# Mutating a nanobody against a BrnT family toxin

The target is a BrnT family toxin from Pseudomonadota.

Target sequence: MSGGADTKLEWDQAKAETNEAKHGVSFERARASEFDTALIVEDDRADYGETRLVAIGLIGSRVHVIVYTERGDTCRVISLRKANRREIDIYVQSF

Starting nanobody, numbered sequentially along the chain: QVQLVESGGGSVQAGGSLRLSCAASGKTSPRYVYGWFRQAPGKEREGVAALSRGDGRTYYADSVKGRFTVSLDNAKNTVYLQMNSLKPEDTALYYCAAGYTSSPFWERPGRYSYWGQGTQVTVSA

Here is the predicted structure of the unmutated complex.
């Protein structure tokens, strides 16, 4: 996945509201994600018919975790939160 | 899940050619980068070449530019590494890998999620 200008993001608004209440992060912040440097792994235990992806990467100066699925040219955001220490370490070590 | 199976390795004299194949099966993504890596005994695994499926861009280590060509057959879900003008220093176990990585990090093994078992290439002087 190259830069975000050619990638469409979508999400369920009810999930975005729940995510912000729980994690304090708006899904709109995903538009500022540095996907070019993100560590992306597949979640093999994703829902039937959809593969879930976990992107660990920068939004501004903080490492975040975005869980999403791919639907054609579109990425559907499922959750977004700040990364914990273990996830930051994994991200740094992936360079 | 994705499985990668390399083939086409073997022994060849310096100046010769080989073509490696990596058959990808399972639930592949149109956004994968496919990478070729190699590892000689006692050395770190190093990136050789990569191909971004999404935009068709290719990347090469300086040591192989002009000699190696990576390509993809979308219909067969198979990635190729054409290796020409082979040198003894190209001797290594060659691996195919797939993952979601970007152009600055195409050569980083930690950025790839799926790996093949490897195919041996031996180049005699």
């Amino acid at each position: 996945m190259s830069g975000g200008a050619d990638t469409k993001l979508e999400w369920d608004q009810a999930k975005a509201e729940t995510n912000e209440a729980k994690h304090g992060v708006s899904f709109e912040r995903a538009r500022a994600s540095e996907f070019d440097t993100a560590l992306i792994v597949e979640d093999d235990r994703a829902d039937y018919g959809e593969t879930r992806l976990v992107a660990i990467g920068l939004i501004g100066s903080r490492v975040h975790v975005i869980v999403y699925t791919e639907r054609g040219d579109t990425c559907r955001v499922i959750s977004l939160r700040k990364a914990n220490r273990r996830e930051i370490d994994i991200y740094v070590q992936s360079f | 899940q994705v499985q990668l199976v390399e083939s086409g390795g073997g022994s060849v004299q310096a100046g010769g050619s080989l073509r490696l194949s990596c058959a990808a099966s399972g639930k592949t993504s149109p956004r994968y980068v496919y990478g070729w890596f190699r590892q000689a005994p006692g050395k770190e695994r190093e990136g050789v070449a990569a191909l971004s499926r999404g935009d068709g861009r290719t990347y090469y280590a300086d040591s192989v530019k002009g000699r190696f060509t990576v390509s993809l057959d979308n219909a067969k879900n198979t990635v190729y590494l054409q290796m020409n003008s082979l040198k003894p220093e190209d001797t290594a176990l060659y691996y195919c890998a797939a993952g979601y990585t970007s152009s600055p990090f195409w050569e980083r093994p930690g950025r790839y999620s799926y790996w093949g078992q490897g195919t041996q290439v031996t180049v005699s002087a």

All structures and effects here are computed predictions, and none has been confirmed by experiment.

## 1. Mutant S29N

Binder Ser29, in CDR1, grazes target Glu70. What happens to predicted binding in the S29N mutant?

Prediction: It likely stays put. Asn29 brushes target Glu42 and Glu70, apparently too lightly to matter. The starting design remains the parent, the best design so far.

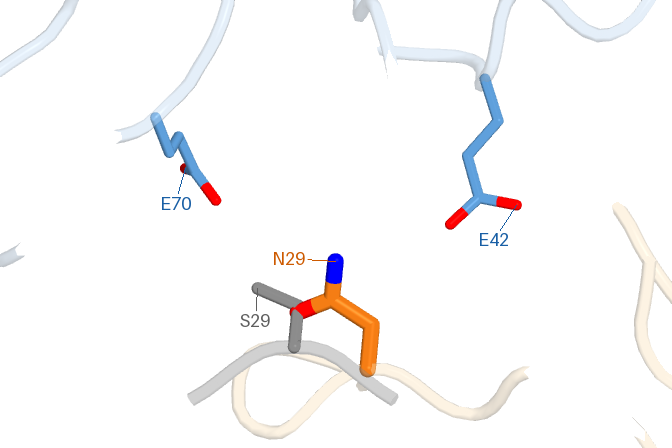
S29N near target Glu42 and Glu70, with the old side chain gray, the new one orange and target residues blue. Each close-up shows one of several predicted models, with close polar atoms joined by dashes; the text counts only contacts that most of the models share.

## 2. Mutant G54E

Binder Gly54, in CDR2, makes no lasting contact with the target. Will G54E let the binder engage more strongly in the model?

Prediction: Yes, more strongly. Glu54 makes no lasting contact either, and binder Ser102 stops nestling against target Asp36, so the contacts do not explain the gain. This mutant becomes the parent.

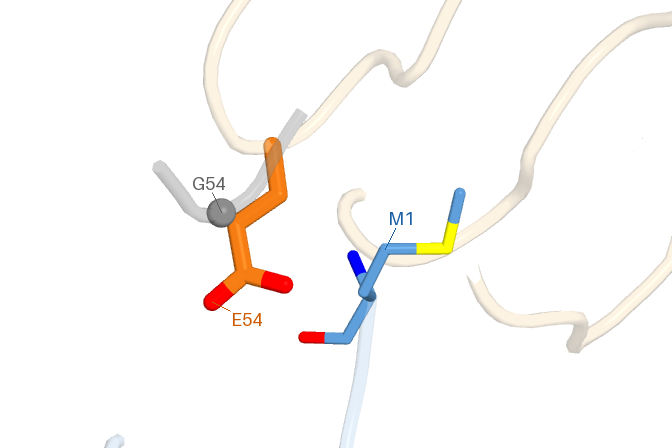
G54E, with target Met1.

## 3. Mutant R111Y, Y114F

In CDR3, binder Arg111 hydrogen-bonds to the backbone of target Thr37, Ala38 and Ser94 and lies against Leu39, Ser94 and Phe95. Binder Tyr114 hydrogen-bonds to target Glu42. Are R111Y and Y114F together a predicted help, a hindrance, or neither?

Prediction: A major hindrance. The binder can no longer be placed reliably. Tyrosine cannot reproduce arginine's spread of hydrogen bonds, and phenylalanine has no hydroxyl for Glu42; either could be responsible. The parent stays.

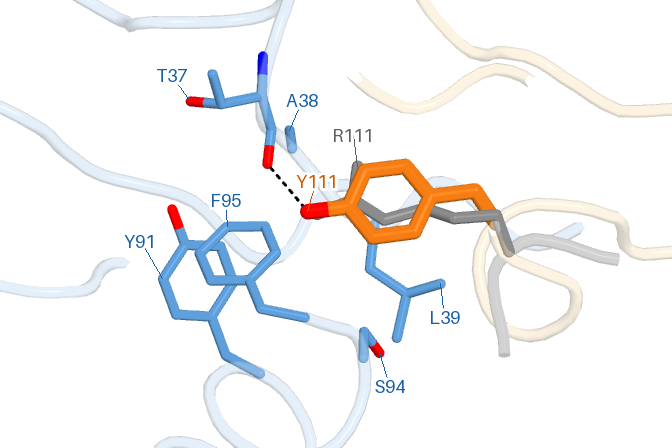
R111Y, with target Thr37, Ala38, Leu39, Ser94 and Phe95.

## 4. Mutant S29D, T101N

Binder Ser29 now skims target Glu42, while binder Thr101 in CDR3 has no steady partner. Weaker or stronger in the model: the binder with S29D and T101N?

Prediction: Neither. Asp29 brings a like charge near Glu42, and Asn101 finds no partner. Binder Tyr32 and Tyr114 sit less snugly on Glu42, and binder Arg111 loses its bond to the target's Ser94 backbone, all at little apparent cost. The parent stays.

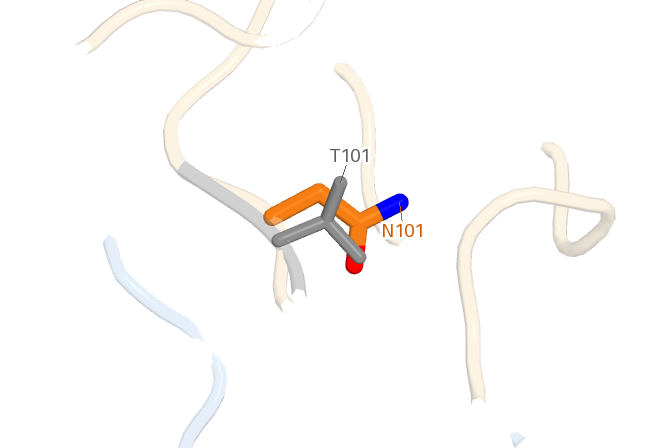
T101N, with no target residue near enough to draw.

## 5. Mutant S102K, F105T, G110Q, S113Y

In CDR3, binder Ser102 hydrogen-bonds to the backbone of target Asp36, and binder Phe105 rests on target Thr37 and Phe95. Binder Gly110 grazes target Leu39 and Ser94, and binder Ser113 grazes target Ile40 and Val41. What consequence do S102K, F105T, G110Q and S113Y have for predicted binding?

Prediction: It becomes weaker. Gln110 meets Ser94, while Tyr113 lies against Val41 and target Glu42, bonding to the latter's backbone. However, Lys102 touches Asp36 without the hydrogen bond, Thr105 keeps only Phe95, and binder Arg111 leaves Phe95. The losses may outweigh the additions, though no mutation is isolated. The parent stays.

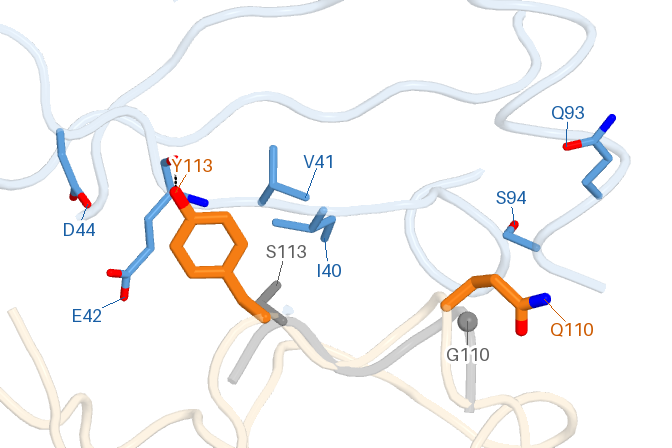
S113Y and G110Q, with target Ile40, Val41, Glu42 and Ser94.

## 6. Mutant E54P, S102G

Binder Glu54 has no steady target contact, and binder Ser102 bonds to the backbone of target Asp36. What happens to predicted binding with E54P and S102G?

Prediction: It likely goes down. Pro54 finds no partner, Gly102 only brushes Asp36, and binder Lys27 loses a hydrogen bond to target Thr51. Removing the serine hydroxyl is a plausible cause, but so is undoing the earlier gain at position 54. The parent stays.

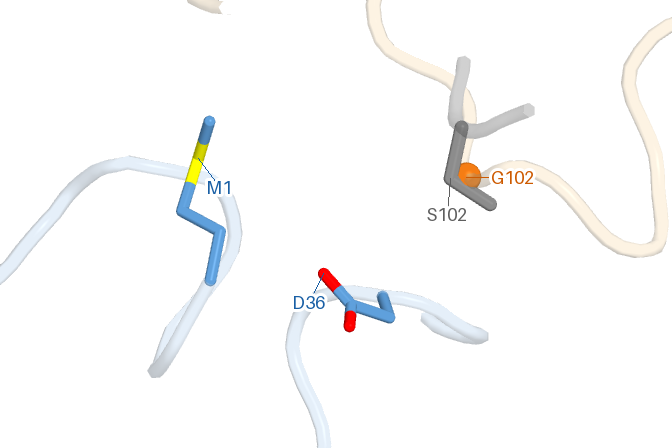
S102G, with target Met1 and Asp36.

## 7. Mutant P30S, R108F

Binder Pro30 in CDR1 makes no lasting contact. Binder Arg108 in CDR3 leans on target Phe95 and bonds to its backbone. Will P30S and R108F let the binder engage more strongly in the model?

Prediction: Yes, more strongly. Phe108 gives up the hydrogen bond but stays against Phe95, and pairing aromatic rings may suit this spot. Ser30 has no steady partner, though it could contribute through loop shape. This mutant becomes the parent.

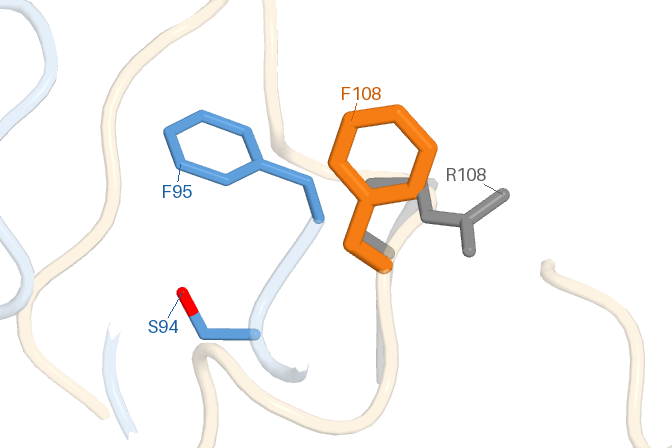
R108F, with target Ser94 and Phe95.

## 8. Mutant F105L, E107P, F108V, R111Q

Binder Phe105, Phe108 and Arg111 all touch target Phe95, with Arg111 also bonding to target Thr37, Ala38 and Ser94. Binder Glu107 has no steady partner. What is the predicted verdict on F105L, E107P, F108V and R111Q: help, hindrance, or neither?

Prediction: A severe hindrance. No dependable complex emerges. Shrinking the side chains around Phe95 probably strips that patch, and proline may distort CDR3, but the effects cannot be separated. The parent stays.

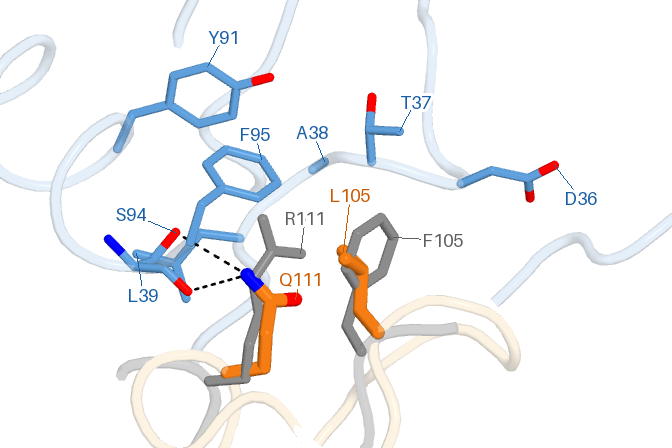
R111Q and F105L, with target Thr37, Ala38, Leu39, Ser94 and Phe95.

## 9. Mutant R111M

Binder Arg111 bonds to target Thr37, Ala38 and Ser94 and lies along Leu39 and Phe95. Weaker or stronger in the model: the binder with R111M?

Prediction: Much weaker. The binder's position becomes uncertain. Methionine offers a long nonpolar chain but no side-chain hydrogen-bond donor, suggesting that this particular parent depends on arginine's bonds. The parent stays.

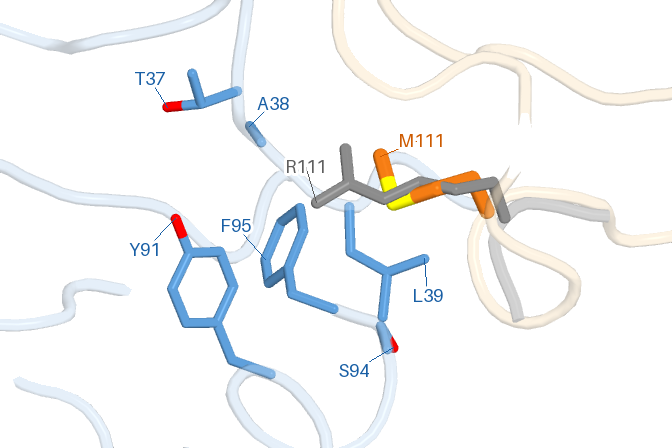
R111M, with target Thr37, Ala38, Leu39, Ser94 and Phe95.

## 10. Mutant R111L, Y114H

Binder Arg111 holds those same contacts, and binder Tyr114 touches and hydrogen-bonds to target Glu42. What consequence do R111L and Y114H have for predicted binding?

Prediction: It becomes far weaker, with no trustworthy placement. Losing arginine from this parent may be enough, and the shorter histidine may also fail to reach Glu42. The parent stays.

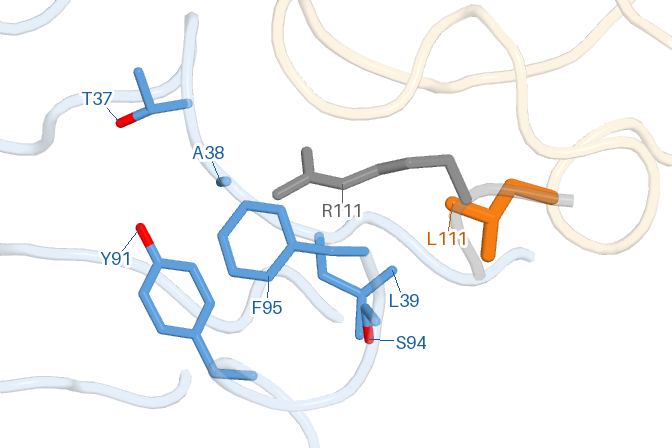
R111L, with target Thr37, Ala38, Leu39, Ser94 and Phe95.

## 11. Mutant P104I

Binder Pro104, in CDR3, has no lasting target contact. What happens to predicted binding with P104I?

Prediction: It likely stays put. Ile104 also misses the target in this loop, so its nonpolar surface presumably goes unused. The parent stays.

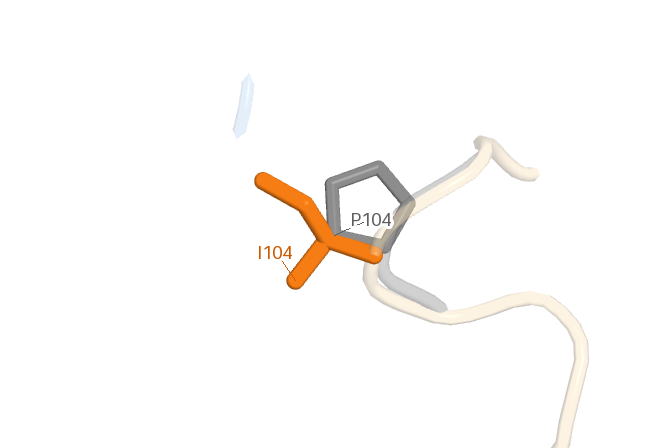
P104I, with no target residue near enough to draw.

## 12. Mutant F108W

Binder Phe108 rests against target Phe95. Will F108W let the binder engage more strongly in the model?

Prediction: No, less strongly. Trp108 still meets Phe95, and binder Arg31 even gains a bond to the backbone of target Gly72. The contacts do not explain the drop, although the larger ring may fit less well. The parent stays.

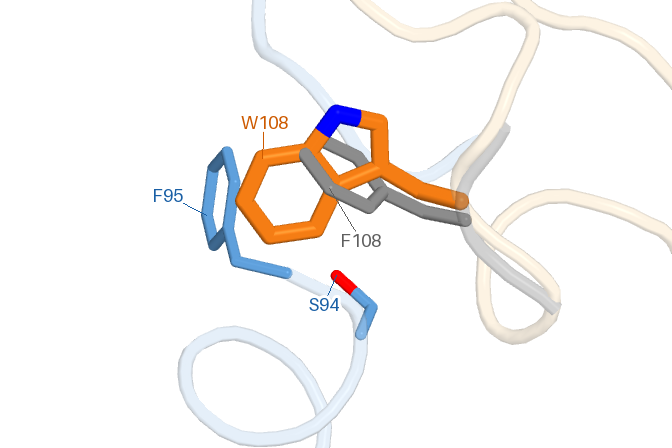
F108W, with target Ser94 and Phe95.

## 13. Mutant R57S, T101V, P104I, F105T

Binder Arg57 in CDR2 and Thr101 and Pro104 in CDR3 have no steady partners. Binder Phe105 touches target Thr37 and Phe95. Are R57S, T101V, P104I and F105T a predicted help, a hindrance, or neither?

Prediction: A help. Ile104 and Thr105 both settle against Thr37, while Ser57 and Val101 make no lasting contact. Binder Ser102 closes on target Asp36, and binder Arg31 bonds to the backbone of target Gly72. P104I alone was neutral, so a smaller neighbor may let it reach the target, though no single mutation can be credited. This mutant becomes the parent.

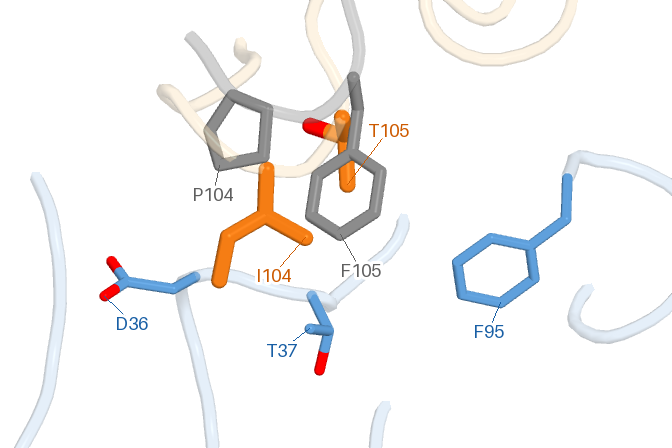
F105T and P104I, with target Asp36, Thr37 and Phe95.

## 14. Mutant R111M

In the current parent, binder Arg111 still bonds to target Thr37, Ala38 and Ser94 and touches Leu39 and Phe95. Weaker or stronger in the model: this binder with R111M?

Prediction: Stronger. Met111 lies against Leu39, Ser94 and Phe95 without those bonds, and binder Gln1 loses a hydrogen bond to target Asp44. The same mutation was very damaging in mutant 9. Perhaps the remodelled CDR3 now holds the Thr37 region well enough for a flexible nonpolar chain to suit the Leu39 and Phe95 patch. This mutant becomes the parent.

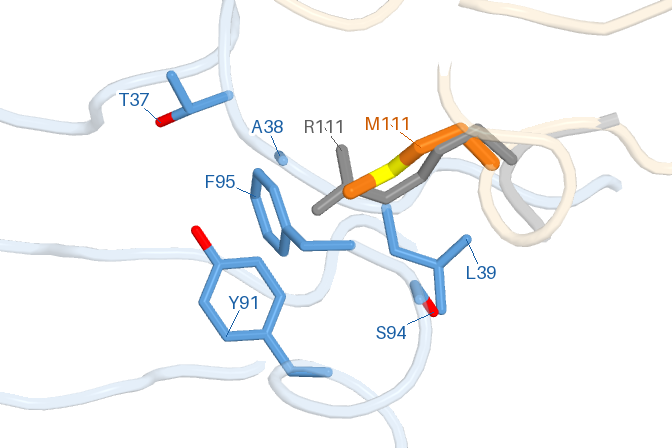
R111M, with target Thr37, Ala38, Leu39, Ser94 and Phe95.

## 15. Mutant S102N, T105D

Binder Ser102 touches target Asp36 and bonds to its backbone, and binder Thr105 sits against target Thr37. What consequence do S102N and T105D have for predicted binding?

Prediction: It becomes much weaker, and the complex is no longer modelled with confidence. Asparagine may be too large for serine's place, and aspartate would bring negative charge toward the loop carrying Asp36. Either could be the cause. The parent stays.

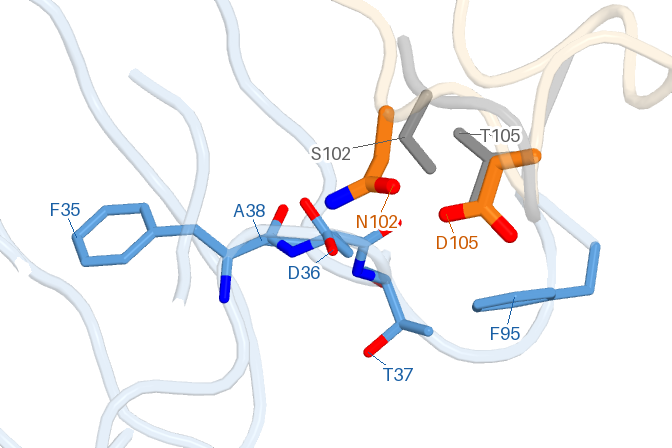
T105D and S102N laid onto the parent's pose, with target Asp36, Thr37 and Phe95.

## 16. Mutant R31E, Y32H, Y100R, F108L

In CDR1, binder Arg31 forms a salt bridge with target Glu70, and binder Tyr32 bonds to target Glu42. In CDR3, binder Tyr100 covers target Ile40, Glu42 and Leu53 and bonds to Glu42, while binder Phe108 touches target Phe95. What happens to predicted binding with R31E, Y32H, Y100R and F108L?

Prediction: It likely goes down sharply. No reliable arrangement is found. Glu31 would repel Glu70, and the other mutations each replace a ring that contacts the target, so the blame cannot be assigned. The parent stays.

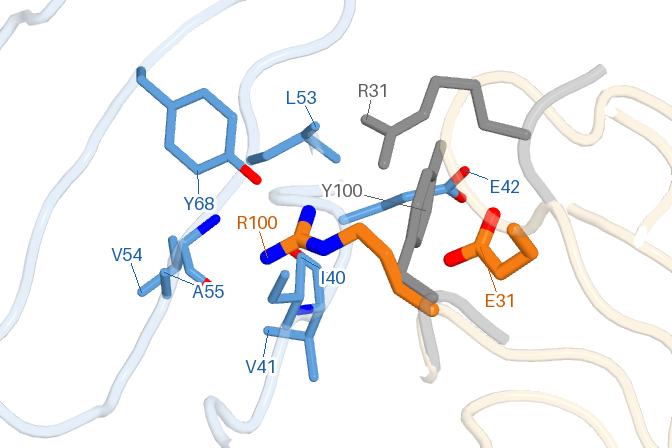
Y100R and R31E laid onto the parent's pose, with target Ile40, Glu42 and Leu53.

## 17. Mutant Y100M

Binder Tyr100 lies across target strand residues Ile40, Glu42 and Leu53, hydrogen-bonding to Glu42. Will Y100M let the binder engage more strongly in the model?

Prediction: No, far less strongly. The binder has no convincing placement. Methionine is nonpolar but lacks both the flat ring and the hydroxyl, which this mixed surface appears to reward. The parent stays.

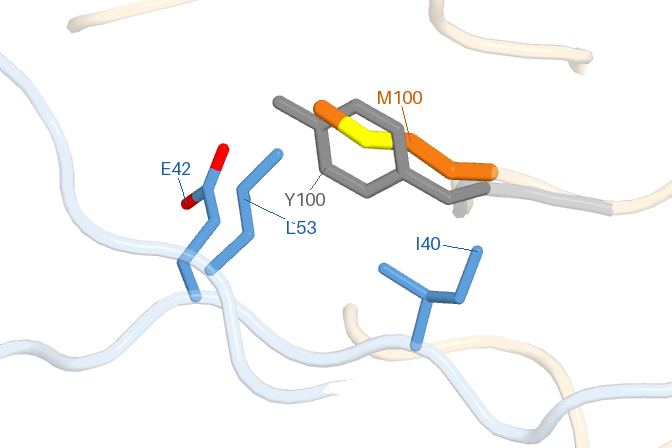
Y100M laid onto the parent's pose, with target Ile40, Glu42 and Leu53.

## 18. Mutant Y100V

Binder Tyr100 again starts against target Ile40, Glu42 and Leu53. Is Y100V a predicted help, a hindrance, or neither?

Prediction: A large hindrance, again leaving the complex uncertain. Valine is probably too short to span the patch and cannot bond to Glu42 through its side chain. The parent stays.

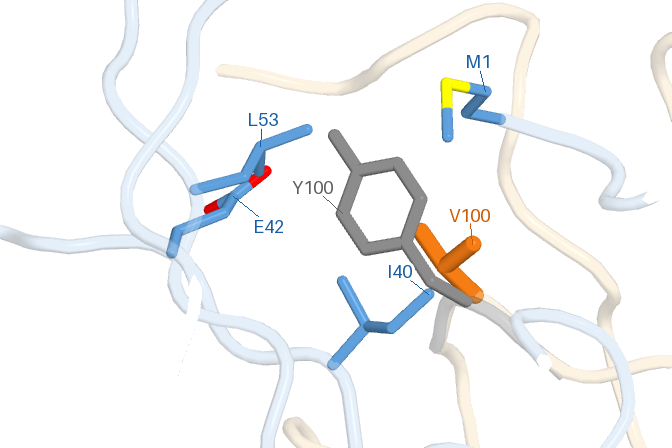
Y100V laid onto the parent's pose, with target Ile40, Glu42 and Leu53.

## 19. Mutant I104S, T105L, M111R, S113N

Binder Ile104 and Thr105 touch target Thr37, binder Met111 lies against target Leu39, Ser94 and Phe95, and binder Ser113 skims target Ile40 and Val41. Weaker or stronger in the model: the binder with I104S, T105L, M111R and S113N?

Prediction: Weaker. Leu105 reaches Thr37 and Phe95, Arg111 restores its hydrogen bonds, and Asn113 touches Val41 and bonds to the Ile40 backbone, but Ser104 loses Thr37. Reversing the favorable R111M and removing isoleucine may outweigh the added bonds. The parent stays.

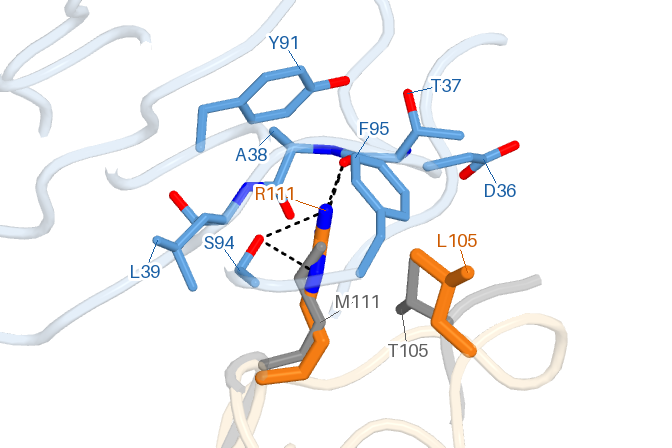
M111R and T105L, with target Thr37, Ala38, Leu39, Ser94 and Phe95.

## The final design

The best design is mutant 14, carrying P30S, G54E, R57S, T101V, P104I, F105T, R108F and R111M. It is predicted to bind far better than the starting nanobody, with a confidently modelled interface.

Final sequence: QVQLVESGGGSVQAGGSLRLSCAASGKTSSRYVYGWFRQAPGKEREGVAALSREDGSTYYADSVKGRFTVSLDNAKNTVYLQMNSLKPEDTALYYCAAGYVSSITWEFPGMYSYWGQGTQVTVSA

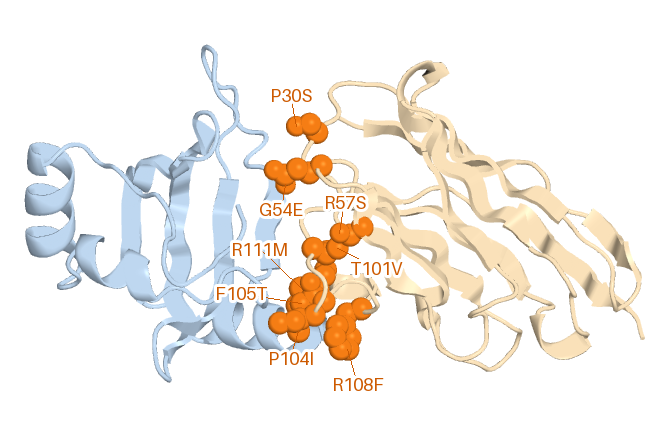
The final complex, with the target pale blue, the binder pale orange and side chains that differ from the start as orange spheres.

## What this target wants

The predictions favor tyrosine at binder position 100, covering target Ile40 and Leu53 while bonding to Glu42; methionine and valine are poor substitutes. Binder Tyr32 and Tyr114 also bond to Glu42, and binder Arg31 pairs with target Glu70. These seem worth keeping, though none was mutated alone.

Along the target's Asp36 and Thr37 loop, the predictions favor a small hydrogen-bonding serine at binder position 102, with isoleucine at 104 and threonine at 105. Around target Leu39, Ser94 and Phe95, they favor phenylalanine at binder 108 and methionine at 111, the latter only after the changes of mutant 13. Without those, arginine is preferred. Glutamate at binder 54 is also favored, for no visible reason.

The predictions argue against replacing Tyr100 or enlarging Phe108 to tryptophan and, less certainly, against replacing Ser102 or putting acidic side chains at binder positions 31 and 105. Extra hydrogen bonds alone do not ensure better predicted binding, and a mutation's effect can reverse when its parent changes.